# Mutating a minibinder against a BMC domain protein

The target is a bacterial protein containing a BMC domain, a fold known from microcompartment shells. Its binding site combines strands, hydrophobic helix residues and an acidic loop.

Target sequence: MEAAIGLIELCSVASGFETADAMLKMSGVELVEAHPVCPGKFIILVTGSLSNVESAMDKGIDIAGAFLVDTLTIPNIHGDVIRAVMGVSDVDEIDALGSVETTTVAACVVAADAARKRADVKLVEVRLAMGIGGKSFFTLTGEVGAVQTAVNAACKAASGEGIIIYKMVIPHVHPDLKKAIL

Starting minibinder, 94 residues: SEEEERERLVRILKRALRRFRRYYRDPRRRIKGLFVLLNILKLLRGEGLMPERNVERMKNVARRASLGYTEEDRRFARRMVREVERIIRELEAQ

Predicted complex (target, then binder):
Amino acid sequence: MEAAIGLIELCSVASGFETADAMLKMSGVELVEAHPVCPGKFIILVTGSLSNVESAMDKGIDIAGAFLVDTLTIPNIHGDVIRAVMGVSDVDEIDALGSVETTTVAACVVAADAARKRADVKLVEVRLAMGIGGKSFFTLTGEVGAVQTAVNAACKAASGEGIIIYKMVIPHVHPDLKKAIL
Amino acid sequence: SEEEERERLVRILKRALRRFRRYYRDPRRRIKGLFVLLNILKLLRGEGLMPERNVERMKNVARRASLGYTEEDRRFARRMVREVERIIRELEAQ
Repeated sequence: MEAAIGLIELCSVASGFETADAMLKMSGVELVEAHPVCPGKFIILVTGSLSNVESAMDKGIDIAGAFLVDTLTIPNIHGDVIRAVMGVSDVDEIDALGSVETTTVAACVVAADAARKRADVKLVEVRLAMGIGGKSFFTLTGEVGAVQTAVNAACKAASGEGIIIYKMVIPHVHPDLKKAIL
Repeated sequence: SEEEERERLVRILKRALRRFRRYYRDPRRRIKGLFVLLNILKLLRGEGLMPERNVERMKNVARRASLGYTEEDRRFARRMVREVERIIRELEAQ
């Protein structure tokens, strides 16, 4: 099932809680993420019908006000992206491994969606706001050629100066790394 | 087949529970861990294996975690982990 997502990044934790509460009360969106991230930022991710997501996003932007850092709405996000953010991705083995790291949370989500839509790969994890400045990354697995295609698509979709921090493909992943990733 | 789908669900659940434990062990990532647990319960609800009331209560626990994670909330989260483990064992026994 394809659904819409709405993402808000704020530079205030207290405002983040207020914003998330207002968004959930505004429409029938489902909460995916609502928590602090380092340093002193807050992310909110909701999913649902496009109209419900747009209503929640309008409210969230209004409430966030001056604390608003970034927004993203994707009308038809691939469900595997949502599952990977949620930690419930359907991956039971690692073949080749690809990863893309971005400077912003929004760029990571856009890139992961593009990667999953372009090639026959499975998203292992999408981790939002992994460090200073809201850096984020995702990992994916599949046949080497498919992984290369997916990583290229992700980087193209998230293109812009300074958006992509690093990208890589590992054709044959060390067994101990496979365990850590799964 | 039904057996293949059951085995797939068990693998997803076990992996997600490991991710929950990794996050939950780190105080800085505990809240993310609670969202992982919530998402496990949502998955089980979709399979008809988790009552709606547990999903709703876990949602409130995860939202409250940054504002004041109470001992009652901790006990509920621990109870849900045990419930997920029980469901996994039941699925494996089929």

Each round mutates the template, meaning the best binder so far. All structures and changes in binding are computed, with none measured experimentally.

## Round 1: Arg15 to Lys

Arg15, in binder helix 1, hydrogen-bonds to target Ser89 and lies against Val91 and Leu182. Can lysine stand in?

Prediction: The modelled interface deteriorates sharply, with no reliable binding pose. Positive charge alone is apparently insufficient here.

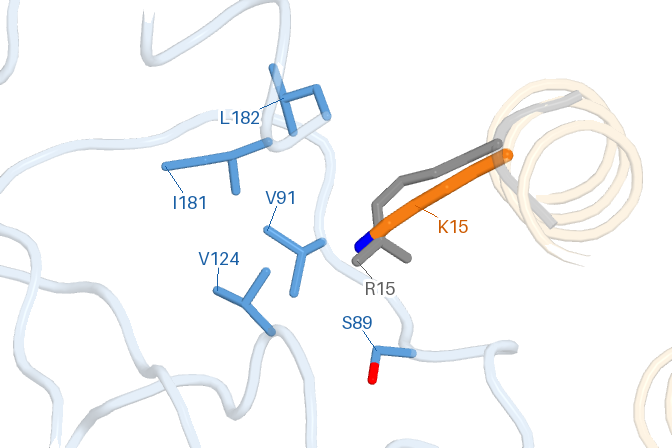
Arg15 to Lys near target Ser89, Val91 and Leu182, with the old side chain gray, the new orange and the target blue. The close-ups each come from a single predicted structure, whose polar contacts are dashed; the text counts only contacts that most of the models share.

## Round 2: Phe35 to Val, Asn39 to Leu

In binder helix 2, Phe35 covers target Leu31 and Glu33 through His35, while Asn39 hydrogen-bonds to target Met86's backbone. Do aliphatic replacements suit them?

Prediction: The calculation strongly disfavors the pair and cannot place the binder confidently. Lost aromatic packing or hydrogen bonding could be responsible.

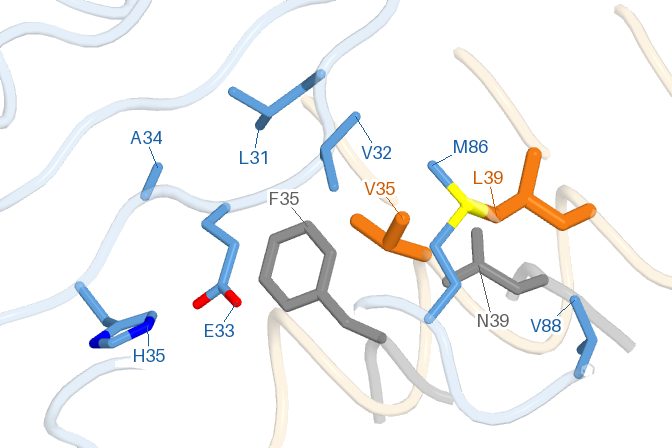
Phe35 to Val and Asn39 to Leu beside target Leu31 through His35 and Met86.

## Round 3: Ile12 to Val, Tyr23 to Phe

In helix 1, Ile12 touches target Val88 and Asp90, and Tyr23 hydrogen-bonds to target Glu125. What does trimming both do?

Prediction: Predicted binding is reduced, and the pose is uncertain. The missing methyl, hydroxyl or both may matter.

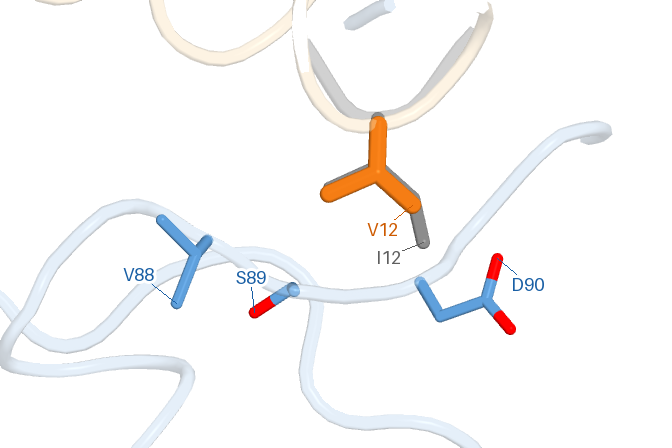
Ile12 to Val beside target Val88, Ser89 and Asp90.

## Round 4: Arg11 to Thr, Ile12 to Glu

Binder Arg11 forms a salt bridge with target Asp92, adjoining Ile12's loop contact. How do threonine and glutamate fare?

Prediction: The calculation disfavors them and settles on no dependable pose. A more negative surface probably suits this acidic loop poorly.

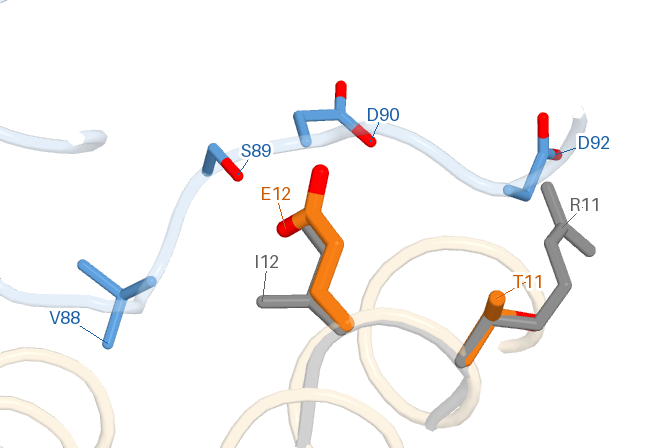
Arg11 to Thr and Ile12 to Glu, laid onto the template's pose near target Asp90 and Asp92.

## Round 5: Glu7 to Arg, Glu47 to Arg

These glutamates, in binder helices 1 and 2, make no lasting target contact. Does reversing their charges matter?

Prediction: Predicted binding is essentially unchanged, so the starting design remains the template. Neither arginine engages the target steadily, and binder Arg45 loses its salt bridge to target Glu30.

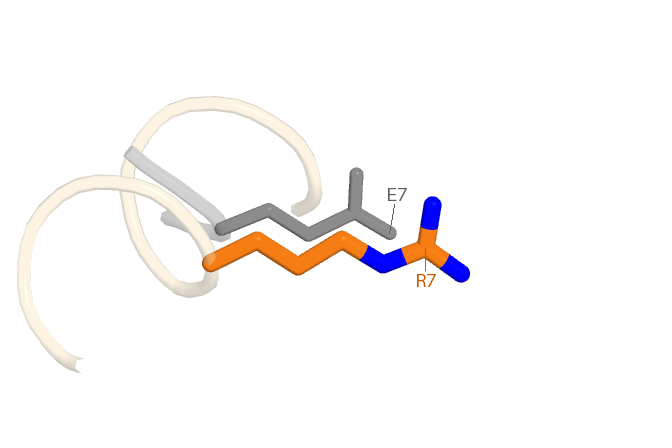
Glu7 to Arg, with no target residue close enough to draw.

## Round 6: Tyr23 to Lys, Lys32 to Phe

Tyr23 bonds to target Glu125. Lys32, in binder helix 2, pairs with target Glu33 and hydrogen-bonds to Val85's backbone. What follows from replacing both?

Prediction: The modelled interface deteriorates, leaving the binder's placement unclear. Phenylalanine cannot reproduce lysine's polar bonds, though either mutation could contribute.

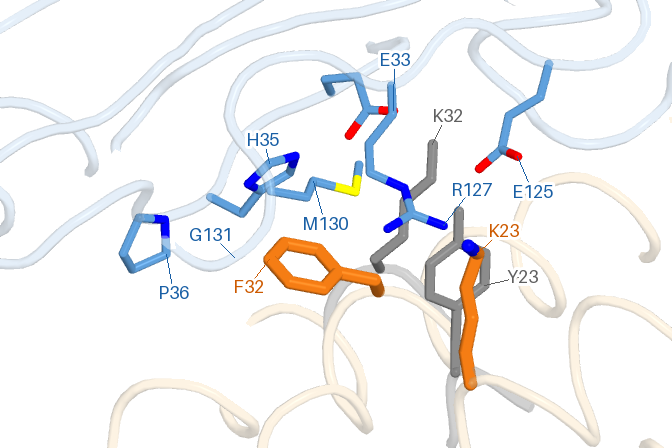
Tyr23 to Lys and Lys32 to Phe near target Glu33, Glu125 and Arg127.

## Round 7: Arg63 to Leu

Arg63, in binder helix 3, rests against target Leu24 and Leu31. How does leucine compare?

Prediction: The modelled interface improves greatly, and this becomes the template. Leu63 retains contact with target Leu31, while binder Ala16 now meets target Val88. Leucine probably suits this hydrophobic patch because it avoids burying a charge.

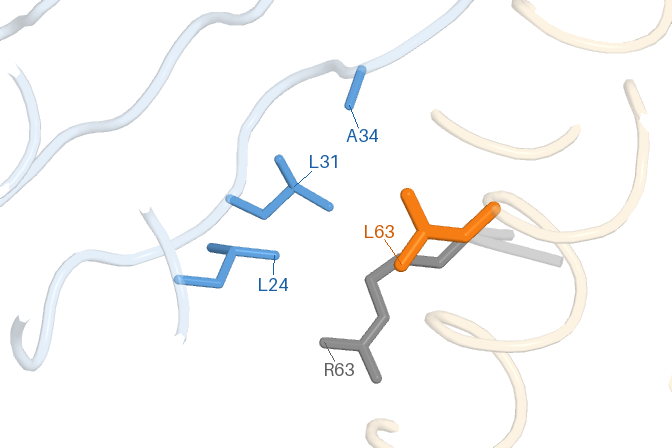
Arg63 to Leu beside target Leu24, Leu31 and Ala34.

## Round 8: Ile12 to Glu

Binder Ile12 sits against target Val88 and Asp90. What does glutamate do on its own?

Prediction: Predicted binding is greatly reduced. Glu12 lies near the similarly charged target Asp90, suggesting repulsion on top of lost hydrophobic packing.

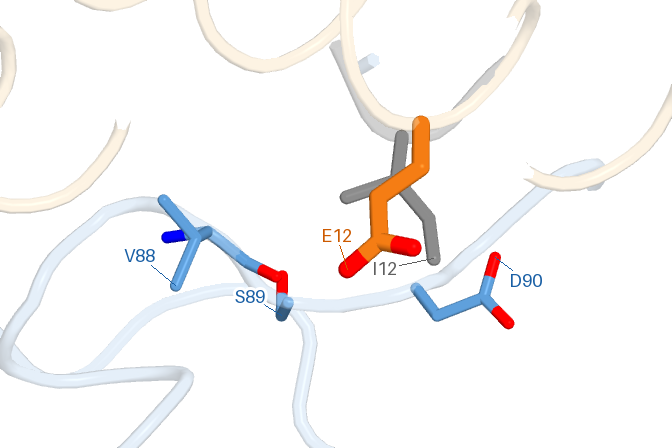
Ile12 to Glu near target Val88 and Asp90.

## Round 9: Lys32 to Arg, Phe35 to His

Binder Lys32 bonds to target Glu33 and Val85, and Phe35 covers the target strand. Can chemically related residues substitute?

Prediction: This pair is heavily disfavored by the calculation, with no trustworthy pose. Arginine's different geometry or histidine's greater polarity might be the cause.

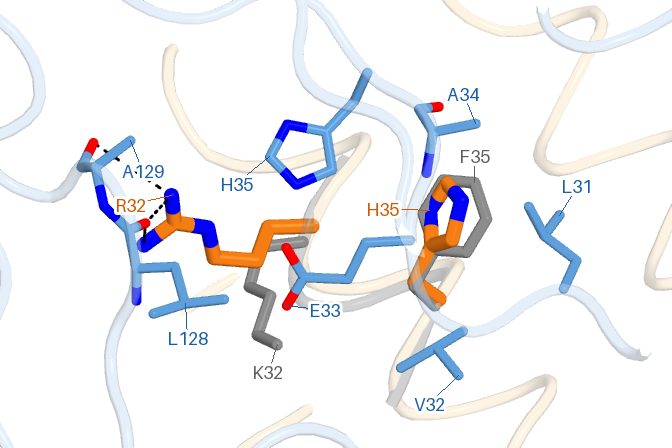
Lys32 to Arg and Phe35 to His near target Leu31 through His35.

## Round 10: Arg8 to Glu

Arg8, in binder helix 1, forms a salt bridge with target Asp90. What happens when its charge flips?

Prediction: Predicted binding falls steeply. Glu8 stays near target Asp90, probably turning attraction into repulsion, and binder Ile12 loses contact with target Val88.

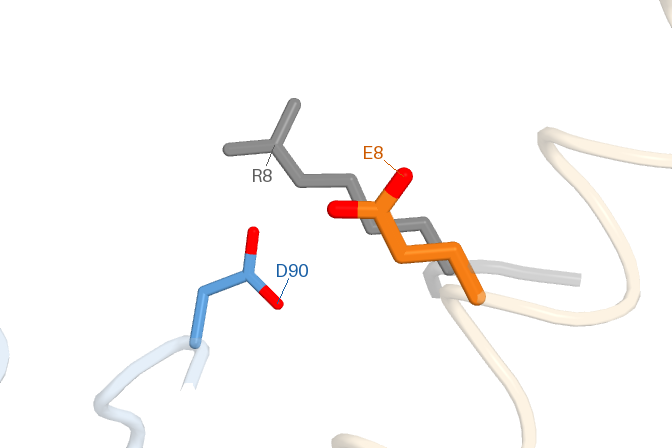
Arg8 to Glu beside target Asp90.

## Round 11: Arg15 to Leu, Arg29 to Leu

Arg15 now hydrogen-bonds to target Val91's backbone and touches Asp92 and Leu182. Arg29, in a binder loop, sits near target Arg127. What do two leucines bring?

Prediction: Predicted binding is improved, and both enter the template. Leu15 contacts target Val91 and Asp92, Leu29 contacts target Arg127 and Met130, and binder Arg11 gains a salt bridge to target Asp90. Relieved repulsion at 29 may help, and leucine may pack better than lysine at 15, but neither effect is isolated.

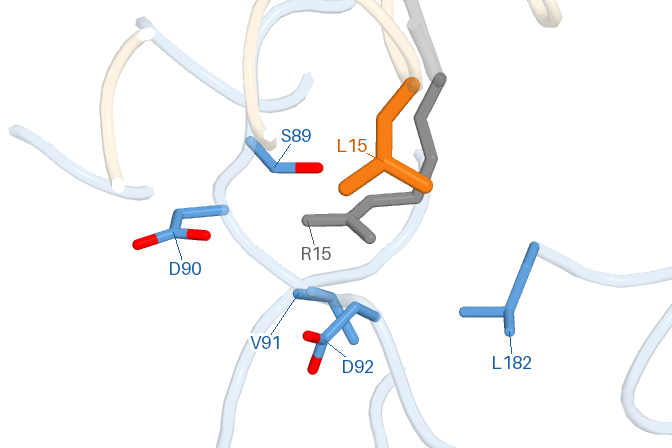
Arg15 to Leu near target Val91, Asp92 and Leu182.

## Round 12: Ala16 to Met, Leu67 to Phe

Ala16 in helix 1 grazes target Gly87 and Val88, while Leu67 in helix 3 meets target Phe17. How do larger side chains fare?

Prediction: The modelled interface deteriorates markedly. Met16 touches target Val88 and Phe67 touches target Phe17, but binder Arg11 and Ile12 lose loop contacts. Added bulk may displace helix 1.

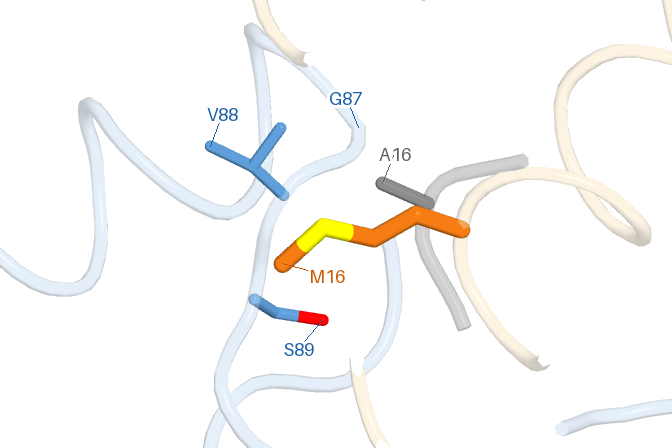
Ala16 to Met beside target Gly87, Val88 and Ser89.

## Round 13: Leu38 to Tyr, Arg64 to Tyr

Neither position, in binder helices 2 and 3 respectively, touches the target consistently. What changes with tyrosines?

Prediction: The calculation favors the pair, which is carried forward. Tyr38 lies against target Leu31 and hydrogen-bonds to its backbone, while Tyr64 meets target Phe17. Binder Asn39 switches its backbone partner from target Met86 to Val32. Both rings appear to extend the interface, though their separate contributions are unknown.

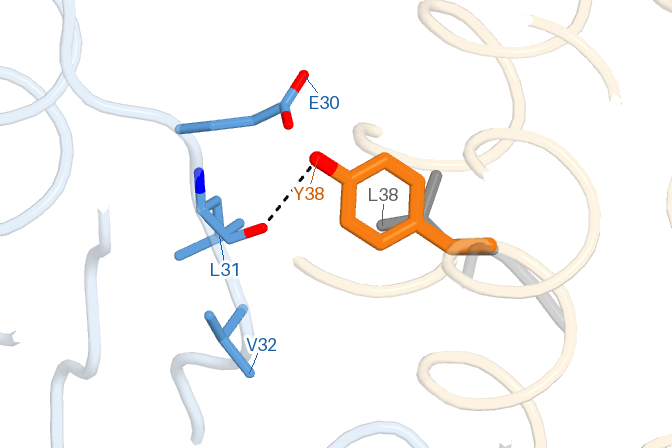
Leu38 to Tyr beside target Glu30, Leu31 and Val32.

## Round 14: Ile31 to Ser, Phe35 to Val

In binder helix 2, Ile31 contacts target His35 and Met130, and Phe35 spans the target strand. Will smaller residues serve?

Prediction: Predicted binding is much reduced. Both replacements only brush the target, and binder Tyr38 and Asn39 lose their hydrogen bonds to the strand. Bulk here probably helps seat the helix.

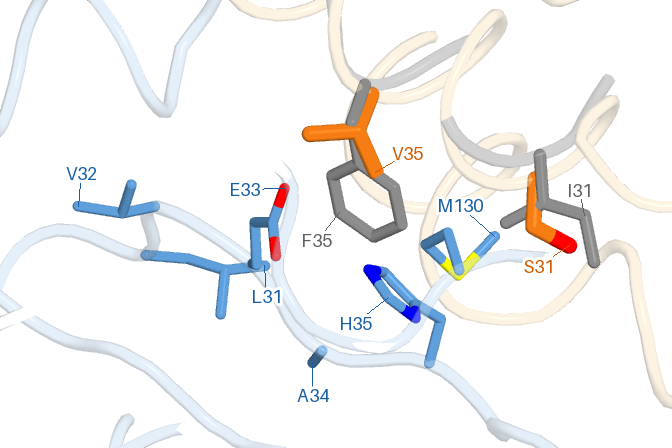
Ile31 to Ser and Phe35 to Val near target Glu33, His35 and Met130.

## Round 15: Lys32 to Tyr

Binder Lys32 still bonds to target Glu33 and Val85. Does tyrosine suit this spot?

Prediction: It is disfavored by the calculation. Tyr32 hydrogen-bonds to the target backbone at Val85 and Val126 and touches Arg127 and Met130. These contacts apparently cannot offset losing the salt bridge and some of binder Arg19's bonds to the target loop.

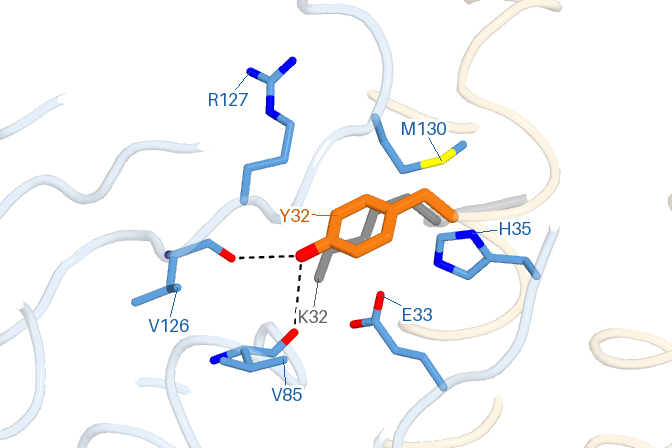
Lys32 to Tyr near target Glu33, Val85 and Val126.

## Round 16: Arg11 to Asp, Asn39 to Val

Binder Arg11 pairs with target Asp90 and Asp92, while Asn39 bonds to target Val32's backbone and touches Met86. How do aspartate and valine compare?

Prediction: The modelled interface deteriorates severely. Asp11 makes no stable contact, and Val39 touches target Met86 and Val88 without the hydrogen bond. Either polar loss could explain this.

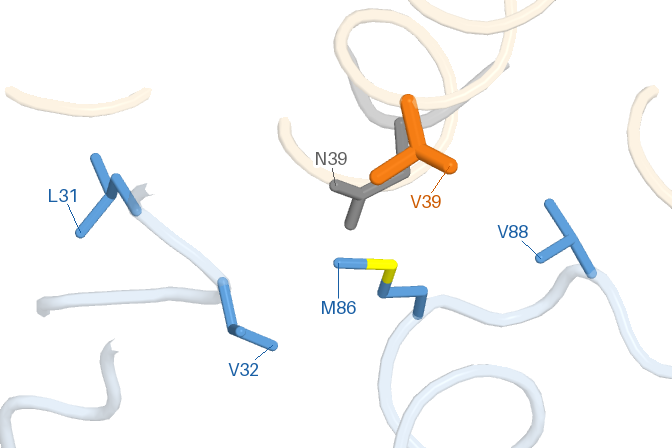
Asn39 to Val near target Val32, Met86 and Val88.

## The final template

The best design comes from round 13, with predicted binding greatly improved over the start. It carries Arg15 to Leu, Arg29 to Leu, Leu38 to Tyr, Arg63 to Leu and Arg64 to Tyr.

Final sequence: SEEEERERLVRILKLALRRFRRYYRDPRLRIKGLFVLYNILKLLRGEGLMPERNVERMKNVALYASLGYTEEDRRFARRMVREVERIIRELEAQ

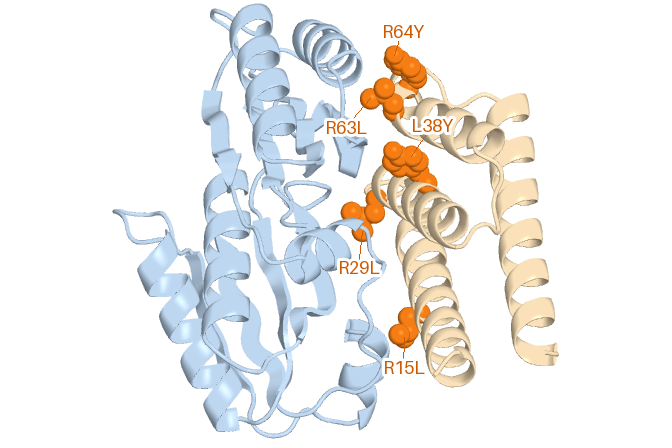
The final complex, with the target pale blue, the binder pale orange and mutated side chains as orange spheres.

## What this target wants

Facing the target's acidic loop, the predictions favor arginine at binder positions 8 and 11, hydrophobic Ile12 and Leu15, and possibly a small residue at 16. Along the target strand, they favor bulky hydrophobic residues at binder positions 31 and 35, a salt bridge from Lys32, and hydrogen bonds from Tyr38 and Asn39 to the target backbone.

Around this core, the calculation prefers leucine or tyrosine to arginine: binder Leu29 near target Arg127, Leu63 at the hydrophobic patch, and Tyr64 against target Phe17. Only Leu63's benefit is isolated, and many other preferences rest on paired mutations.

The predictions argue against acids facing target Asp90 or Asp92, shrinking the hydrophobic residues over the strand, and trading binder Lys32's salt bridge for aromatic contacts.